# Mutating a minibinder against a PemK/MazF family toxin

The target is a type II toxin-antitoxin system PemK/MazF family toxin from Cyanobacteriota.

Target sequence: MVAAYPLQGEIYLVRALRSLGDSKKRPVVVVSINLRNELSQTVLVVPFTSDLNRGETPTRILVVAGEGGLQADSLAICDNILAVSKRYLEQGPYGRISLRSLKRIQQGIQIAIGIYPGSGKHCPPTSSTLQIEPAHSAEPAHGP

Starting binder: SAIDDFPSVRQLLDFVFGILADQPDKNAETKGKFGRVLGRDYRQANPRQQRTFRRVLREKLAQ

A model of the two together, with the target as the first chain:
């Protein structure tokens, strides 16, 4: 079922975003809240790139092929958030990303604008020791 | 529900009225859409939230 307006977490293909110098259609994820998506003429989106050369960063979040209908592993470029007219969202939705990916993208947007989640300043760390977390189990999430 | 996404009913109403203020055309169709969404949010609210909703909405419409 297709909703009457774009939903947060949905992926669309949009025409060339001139701010990215791209003449081809590009996947974007809707990141604005659904109250805005329903009421406004525009929504906020984050574009993807399939260029993985630089890997993940705090503002570039990996979303694997198949998630949200993505055809290839892609990085959500959170600092390239932009408002687009709903008219540009004619191709989609192709799917909806997981809640986990959406939360990671939301954190990337916060970092891009200087907001740190959990930014309490009670006791600044005095140690430079790096705590390395164990890798989570890899789970292939491909759709043909 | 949209109300649960905001810290308070007042913040939700501030958000909605901010979007309305930014609309390029505030015709009857646009205002009708906003009214229907506010009505839906009101109906999904608990009785305490509905009291706040009515009070804050009255304040905003009096301006």
């Amino acid at each position: 079922m297709v909703a009457a307006y774009p939903l947060q977490g949905e992926i669309y293909l949009v025409r060339a975003l001139r701010s990215l110098g791209d003449s081809k259609k590009r996947p974007v994820v809707v990141v604005s809240i659904n109250l805005r998506n329903e009421l406004s003429q525009t929504v906020l989106v984050v574009p993807f790139t399939s260029d993985l050369n630089r890997g993940e960063t705090p503002t570039r979040i990996l979303v694997v092929a198949g998630e949200g209908g993505l055809q290839a592993d892609s990085l959500a470029i959170c600092d390239n958030i932009l408002a687009v007219s709903k008219r540009y969202l004619e191709q989609g939705p192709y799917g909806r990303i997981s809640l986990r990916s959406l939360k990671r993208i939301q954190q990337g947007i916060q970092i891009a604008i200087g907001i740190y989640p959990g930014s309490g300043k009670h006791c600044p760390p005095t140690s430079s020791t790096l705590q390395i977390e164990p890798a989570h189990s890899a789970e292939p999430a491909h759709g043909p | 529900s949209a109300i649960d996404d905001f810290p308070s009913v007042r913040q939700l109403l501030d958000f909605v009225f901010g979007i309305l203020a930014d609309q390029p055309d505030k015709n009857a169709e646009t205002k009708g859409k906003f009214g229907r969404v506010l009505g839906r949010d009101y109906r999904q609210a608990n009785p305490r939230q509905q009291r706040t909703f009515r009070r804050v909405l009255r304040e905003k419409l009096a301006q």

All structures and binding outcomes here are computed predictions, not measurements.

## F6Y

The binder's Phe6 sits in a loop, resting against the target's Ile33 and Leu35. For F6Y, the model expects binding to fall sharply, and it cannot place the mutant reliably. The added hydroxyl may be unwelcome beside two greasy side chains. The starting design remains the incumbent.

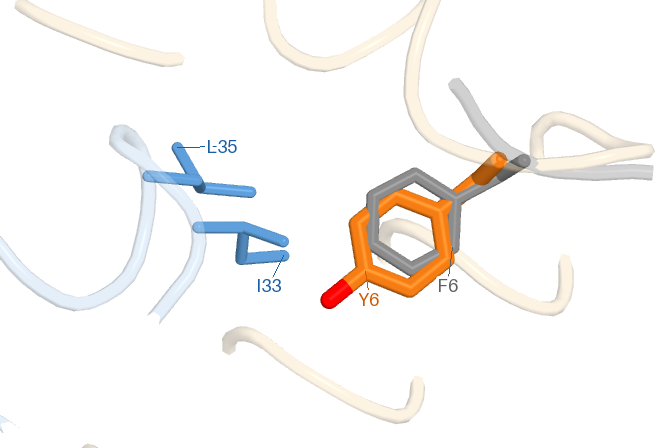
F6Y, overlaid on the earlier pose near Ile33 and Leu35, with the old side chain gray, the new one orange and target residues blue. These views use one predicted model apiece and draw its polar contacts as dashes; the discussion ignores those that don't recur across predictions.

## Q23Y

Gln23, another binder loop residue, only grazes the target's Leu39, Ser40 and Gln41. For the Q23Y mutant, binding probably improves. Tyr23 hydrogen-bonds to the Leu39 backbone and lies against Gln41, suggesting that a rigid ring with a polar tip suits this partly polar spot. Q23Y is carried forward.

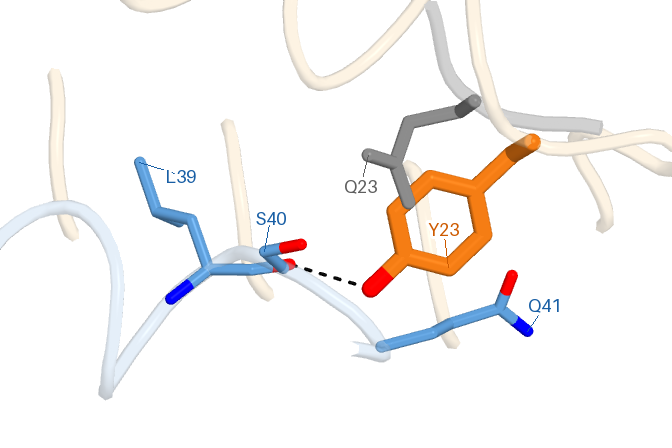
Q23Y beside target Leu39, Ser40 and Gln41.

## F6I/V37F

The binder's Phe6 covers target Ile33 and Leu35, while Val37, in its second helix, meets target Glu38 and Leu39. With F6I/V37F in place, predicted binding drops steeply. No dependable pose emerges. Losing one ring could leave a gap and adding another could cause crowding, but the effects cannot be separated.

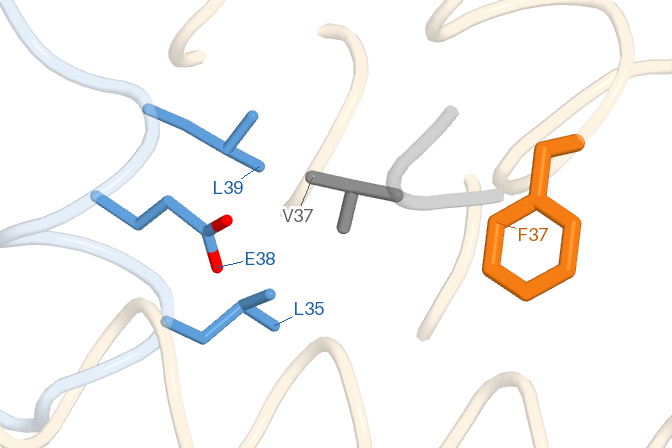
V37F, overlaid on the earlier pose near target Leu35, Glu38 and Leu39.

## K33L

In the incumbent, Lys33 of the second helix leans on target Leu39 and hydrogen-bonds to its backbone, despite the nearby positive charge of target Lys86. The K33L mutant is predicted to perform far worse than the incumbent, and its placement is uncertain. Leucine removes the like charge but cannot make that side-chain hydrogen bond, which may matter more.

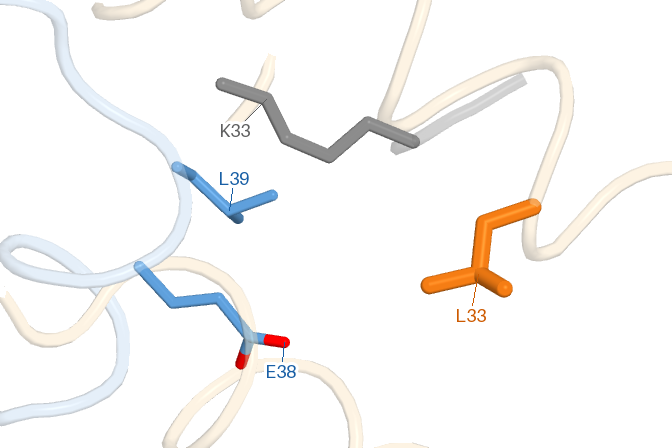
K33L, overlaid on the earlier pose near target Glu38 and Leu39.

## A2M/F34L

The binder's Ala2, in the opening loop, brushes target Leu35, and Phe34, in the second helix, presses against target Leu39. For A2M/F34L, the model expects a large loss of binding and offers no trustworthy pose. Leucine may cover Leu39 less well than a ring, though this pair alone cannot assign blame.

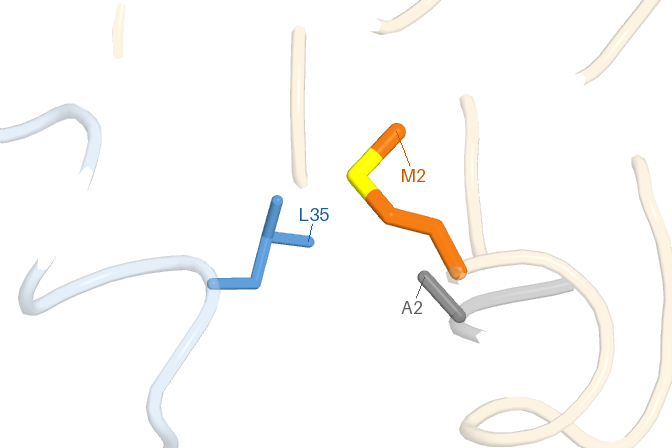
A2M near target Leu35.

## T30V

Thr30, in the binder's second helix, has no lasting contact with the target. For T30V, binding probably deteriorates badly, with no reliable pose. Contacts do not explain this, though the lost hydroxyl might support the binder's own fold.

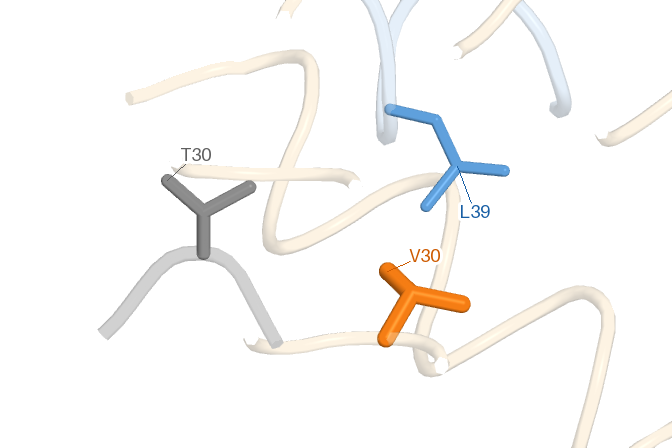
T30V, overlaid on the earlier pose near target Leu39.

## V16I

Val16, in the binder's first helix, touches the target's helical Leu35 and Leu39. With V16I in place, predicted binding rises. Ile16 keeps the same partners, and its extra carbon plausibly fills the space between them more snugly. V16I joins Q23Y in the incumbent.

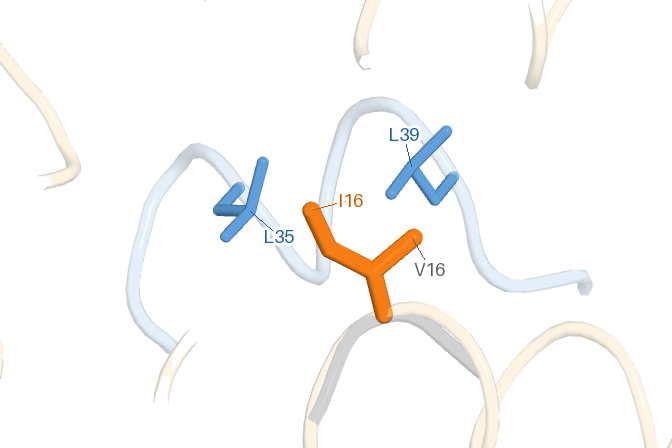
V16I beside target Leu35 and Leu39, with the old binder overlaid on the new pose.

## L12P

Leu12, also in the binder's first helix, makes glancing contact with target Leu35. The L12P mutant is expected to fare much worse than the incumbent, and the model cannot settle on a pose. Proline lacks the backbone NH that helices rely on, so it may distort this one.

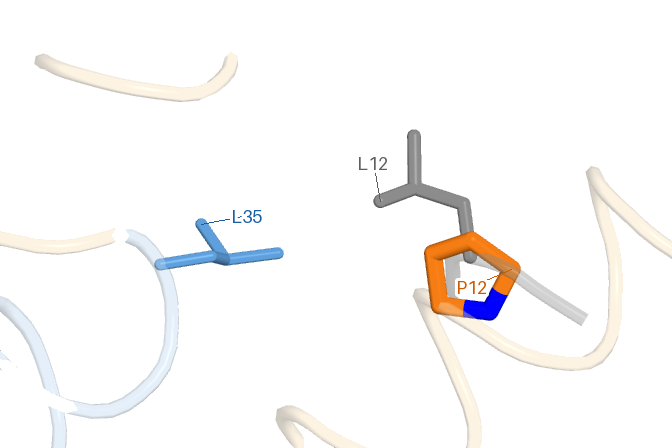
L12P, overlaid on the earlier pose near target Leu35.

## D5L

The binder's Asp5 lies in the opening loop without a consistent target partner. For D5L, the model expects binding to fall. Yet Leu5 reaches target Ile33, and binder Ala2 settles against target Leu35. These gains leave the decline unexplained: more hydrophobic contact is not automatically better.

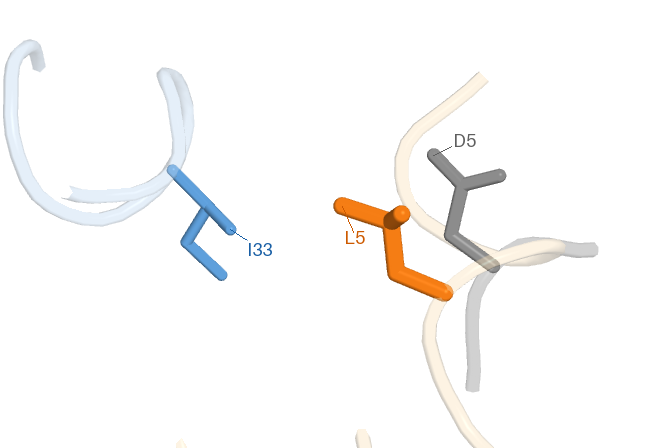
D5L beside target Ile33.

## K33L in the Ile16 background

The binder's Lys33 still touches target Leu39 and bonds to its backbone, close to target Lys86. For K33L in this background, binding probably deteriorates severely. Again there is no credible pose, so Ile16 apparently cannot make up for the missing lysine.

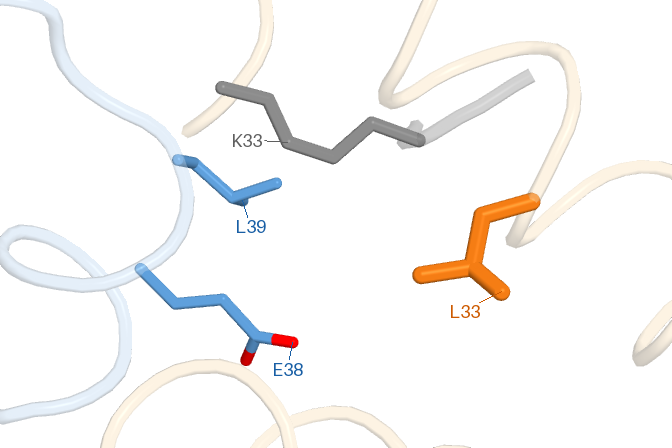
K33L, overlaid on the earlier pose beside target Glu38 and Leu39.

## K33I/R40E

This mutant replaces both the binder's Lys33, which bonds to the target's Leu39 backbone, and Arg40, a second-helix residue salt-bridged to target Glu38. With K33I/R40E in place, predicted binding plunges and the pose becomes uncertain. Isoleucine cannot supply the hydrogen bond, and glutamate should repel Glu38. Either or both could be responsible.

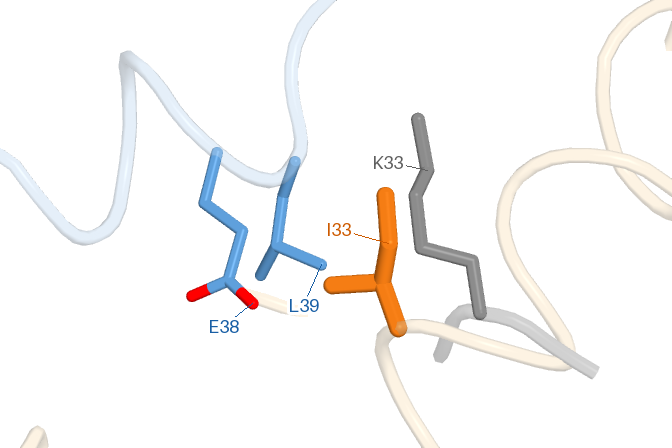
K33I, overlaid on the earlier pose near target Glu38 and Leu39.

## I19F

Ile19, in the binder's first helix, nestles against target Arg36, Leu39 and Ser40. The I19F mutant is predicted to perform worse than the incumbent. Phe19 keeps those neighbors, but elsewhere on the binder Phe6 loses target Ile33, Phe15 loses target Arg36, and Lys33 loses its hydrogen bond. The bulkier ring may wedge the surfaces apart.

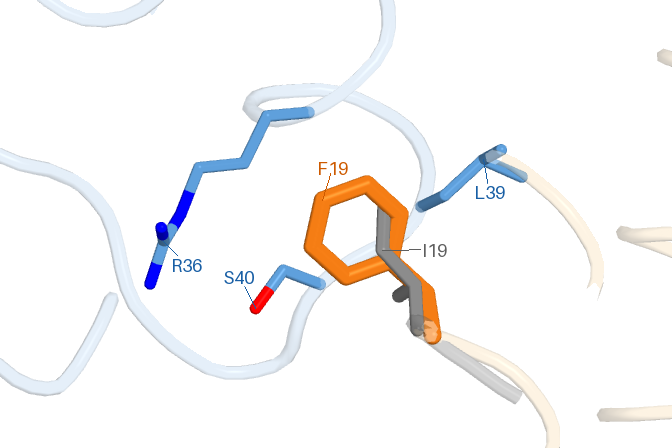
I19F among target Arg36, Leu39 and Ser40.

## F15I

Phe15, in the binder's first helix, spans target Ile33, Leu35 and Arg36. For F15I, the model expects binding to weaken greatly. Ile15 retains only Leu35, and the binder shifts position. Being hydrophobic seems insufficient here without the ring's breadth.

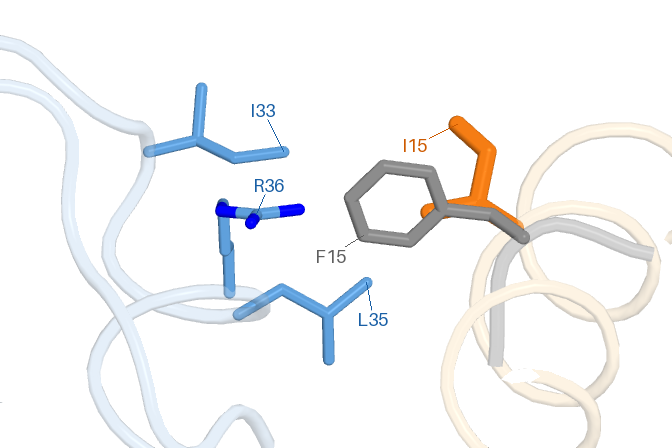
F15I near target Ile33, Leu35 and Arg36.

## G32A/D41L

Both positions lie in the binder's second helix, where Gly32 has no regular target contact and Asp41 skims target Leu35. For G32A/D41L, binding probably improves. The contacts do not show why: Ala32 gains no partner, Leu41 only skims Leu35, and binder Phe6 loses its contact with Leu35. Alanine and leucine favor helices more than the residues they replace, so a steadier helix is possible. Both mutations enter the incumbent, with neither credited alone.

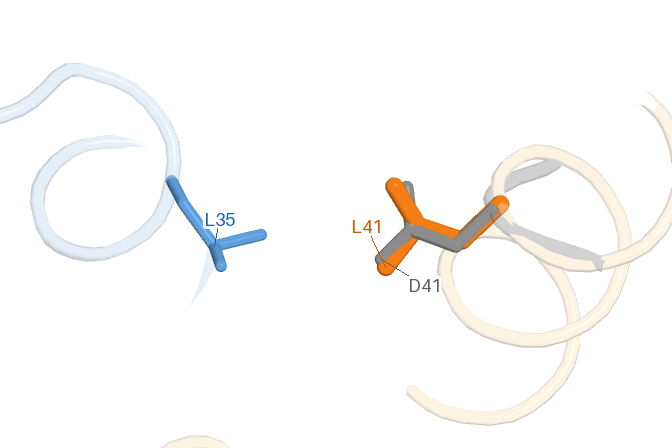
D41L near target Leu35, with the old binder overlaid on the new pose.

## F34L

The binder's Phe34, which lies against target Leu39, now changes by itself. With F34L in place, predicted binding falls a long way. Leu34 makes no sustained target contact, and binder Lys33 loses its bond to the Leu39 backbone. The ring probably both covers Leu39 and helps position its neighbor, and its loss could account for the earlier A2M/F34L result.

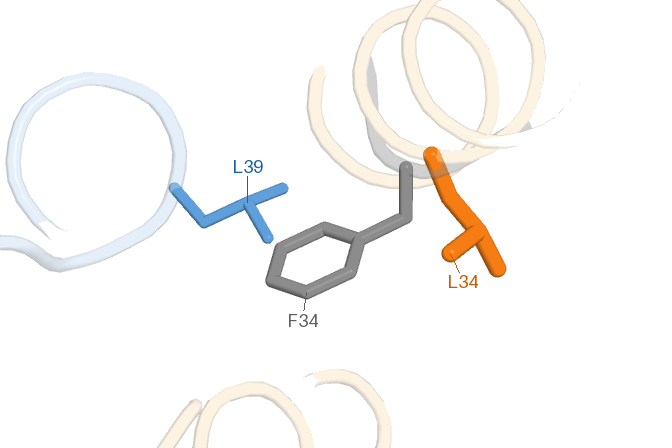
F34L near target Leu39.

## I16P/K33M

The binder's Ile16 contacts target Leu35 and Leu39, while Lys33 touches Leu39 and bonds to its backbone near target Lys86. The I16P/K33M mutant is expected to do worse than the incumbent. Pro16 only brushes the two leucines, and Met33 keeps the Leu39 contact without the hydrogen bond, although binder Phe6 regains Leu35. Both mutations may contribute. The decline is milder than in the other Lys33 mutants, perhaps because flexible methionine better mimics lysine's stalk.

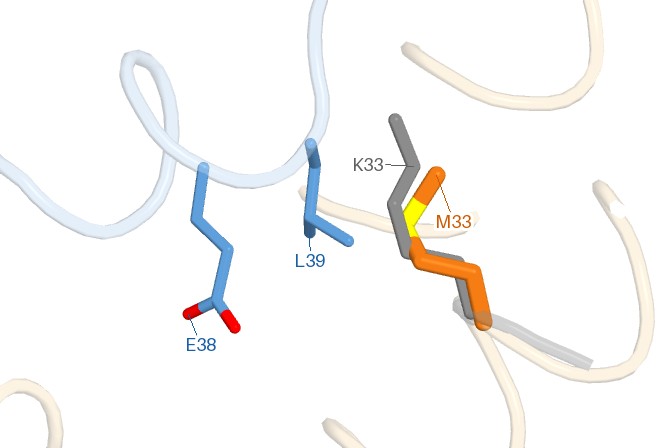
K33M beside target Glu38 and Leu39.

## A2Q

Ala2, in the binder's opening loop, has only a faint contact with target Leu35. For A2Q, the model expects binding to hold about level. Gln2 finds no stable partner, while binder Phe6 regains Leu35, suggesting that position 2 contributes little. The incumbent keeps alanine.

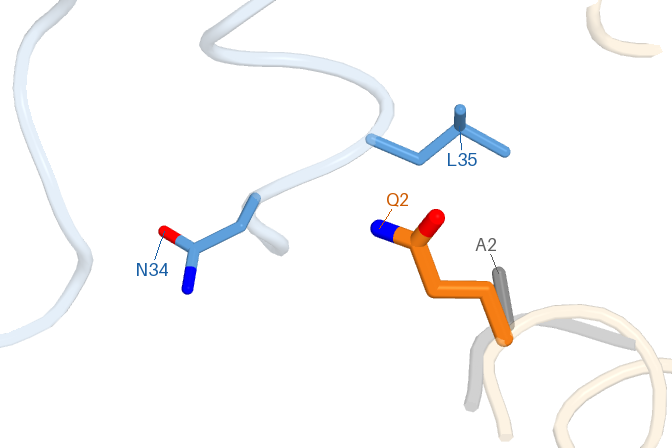
A2Q near target Asn34 and Leu35.

## F15N/R40K

The binder's Phe15 stretches across target Ile33, Leu35 and Arg36, and Arg40 pairs with target Glu38. For F15N/R40K, binding probably deteriorates sharply. The pose moves, with Asn15 only grazing Ile33 and Leu35, though binder Phe6 recovers Leu35. Lys40 preserves the salt bridge, so the lost ring is the likelier cause, in keeping with F15I.

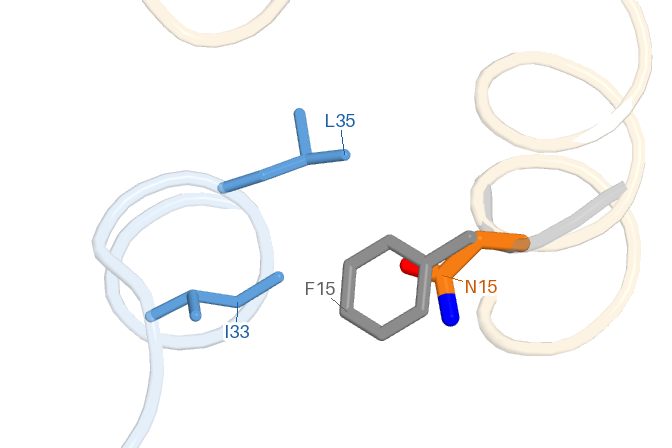
F15N near target Ile33 and Leu35, with the old binder overlaid on the new pose.

## The resulting design

The best design overall carries V16I/Q23Y/G32A/D41L. It is predicted to bind far better than the starting binder, with a confidently modelled interface.

Final binder: SAIDDFPSVRQLLDFIFGILADYPDKNAETKAKFGRVLGRLYRQANPRQQRTFRRVLREKLAQ

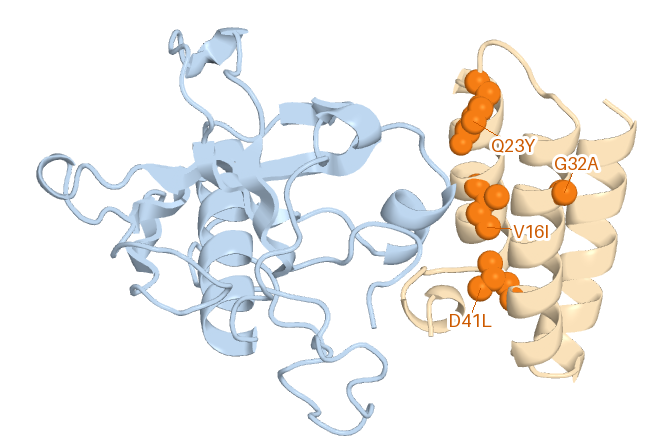
The final complex, with the target pale blue, the binder pale orange and side chains that differ from the start as orange spheres.

## What this target wants

The predictions favor a close hydrophobic fit around the target's Ile33, Leu35 and Leu39. On the binder, that means phenylalanine at positions 6, 15 and 34, and isoleucine at 16 and 19. Val37 completes the cover of Leu39, though it was never changed alone.

They also favor polar contacts around that patch: binder Tyr23 and Lys33 bond to the target's Leu39 backbone, and a positive side chain at binder position 40 pairs with target Glu38. Away from the main contacts, Ala32 and Leu41 are favored as a pair.

The modelled outcomes argue against shrinking the binder's Phe15 or Phe34, adding a hydroxyl to Phe6, putting a ring at 19, or making Lys33 hydrophobic. Helix prolines and a negative charge at 40 also look risky, although only L12P was tried in isolation. Even the binder's Asp5 and Thr30, which lack steady target contacts, are predicted to serve better than the hydrophobic replacements tried.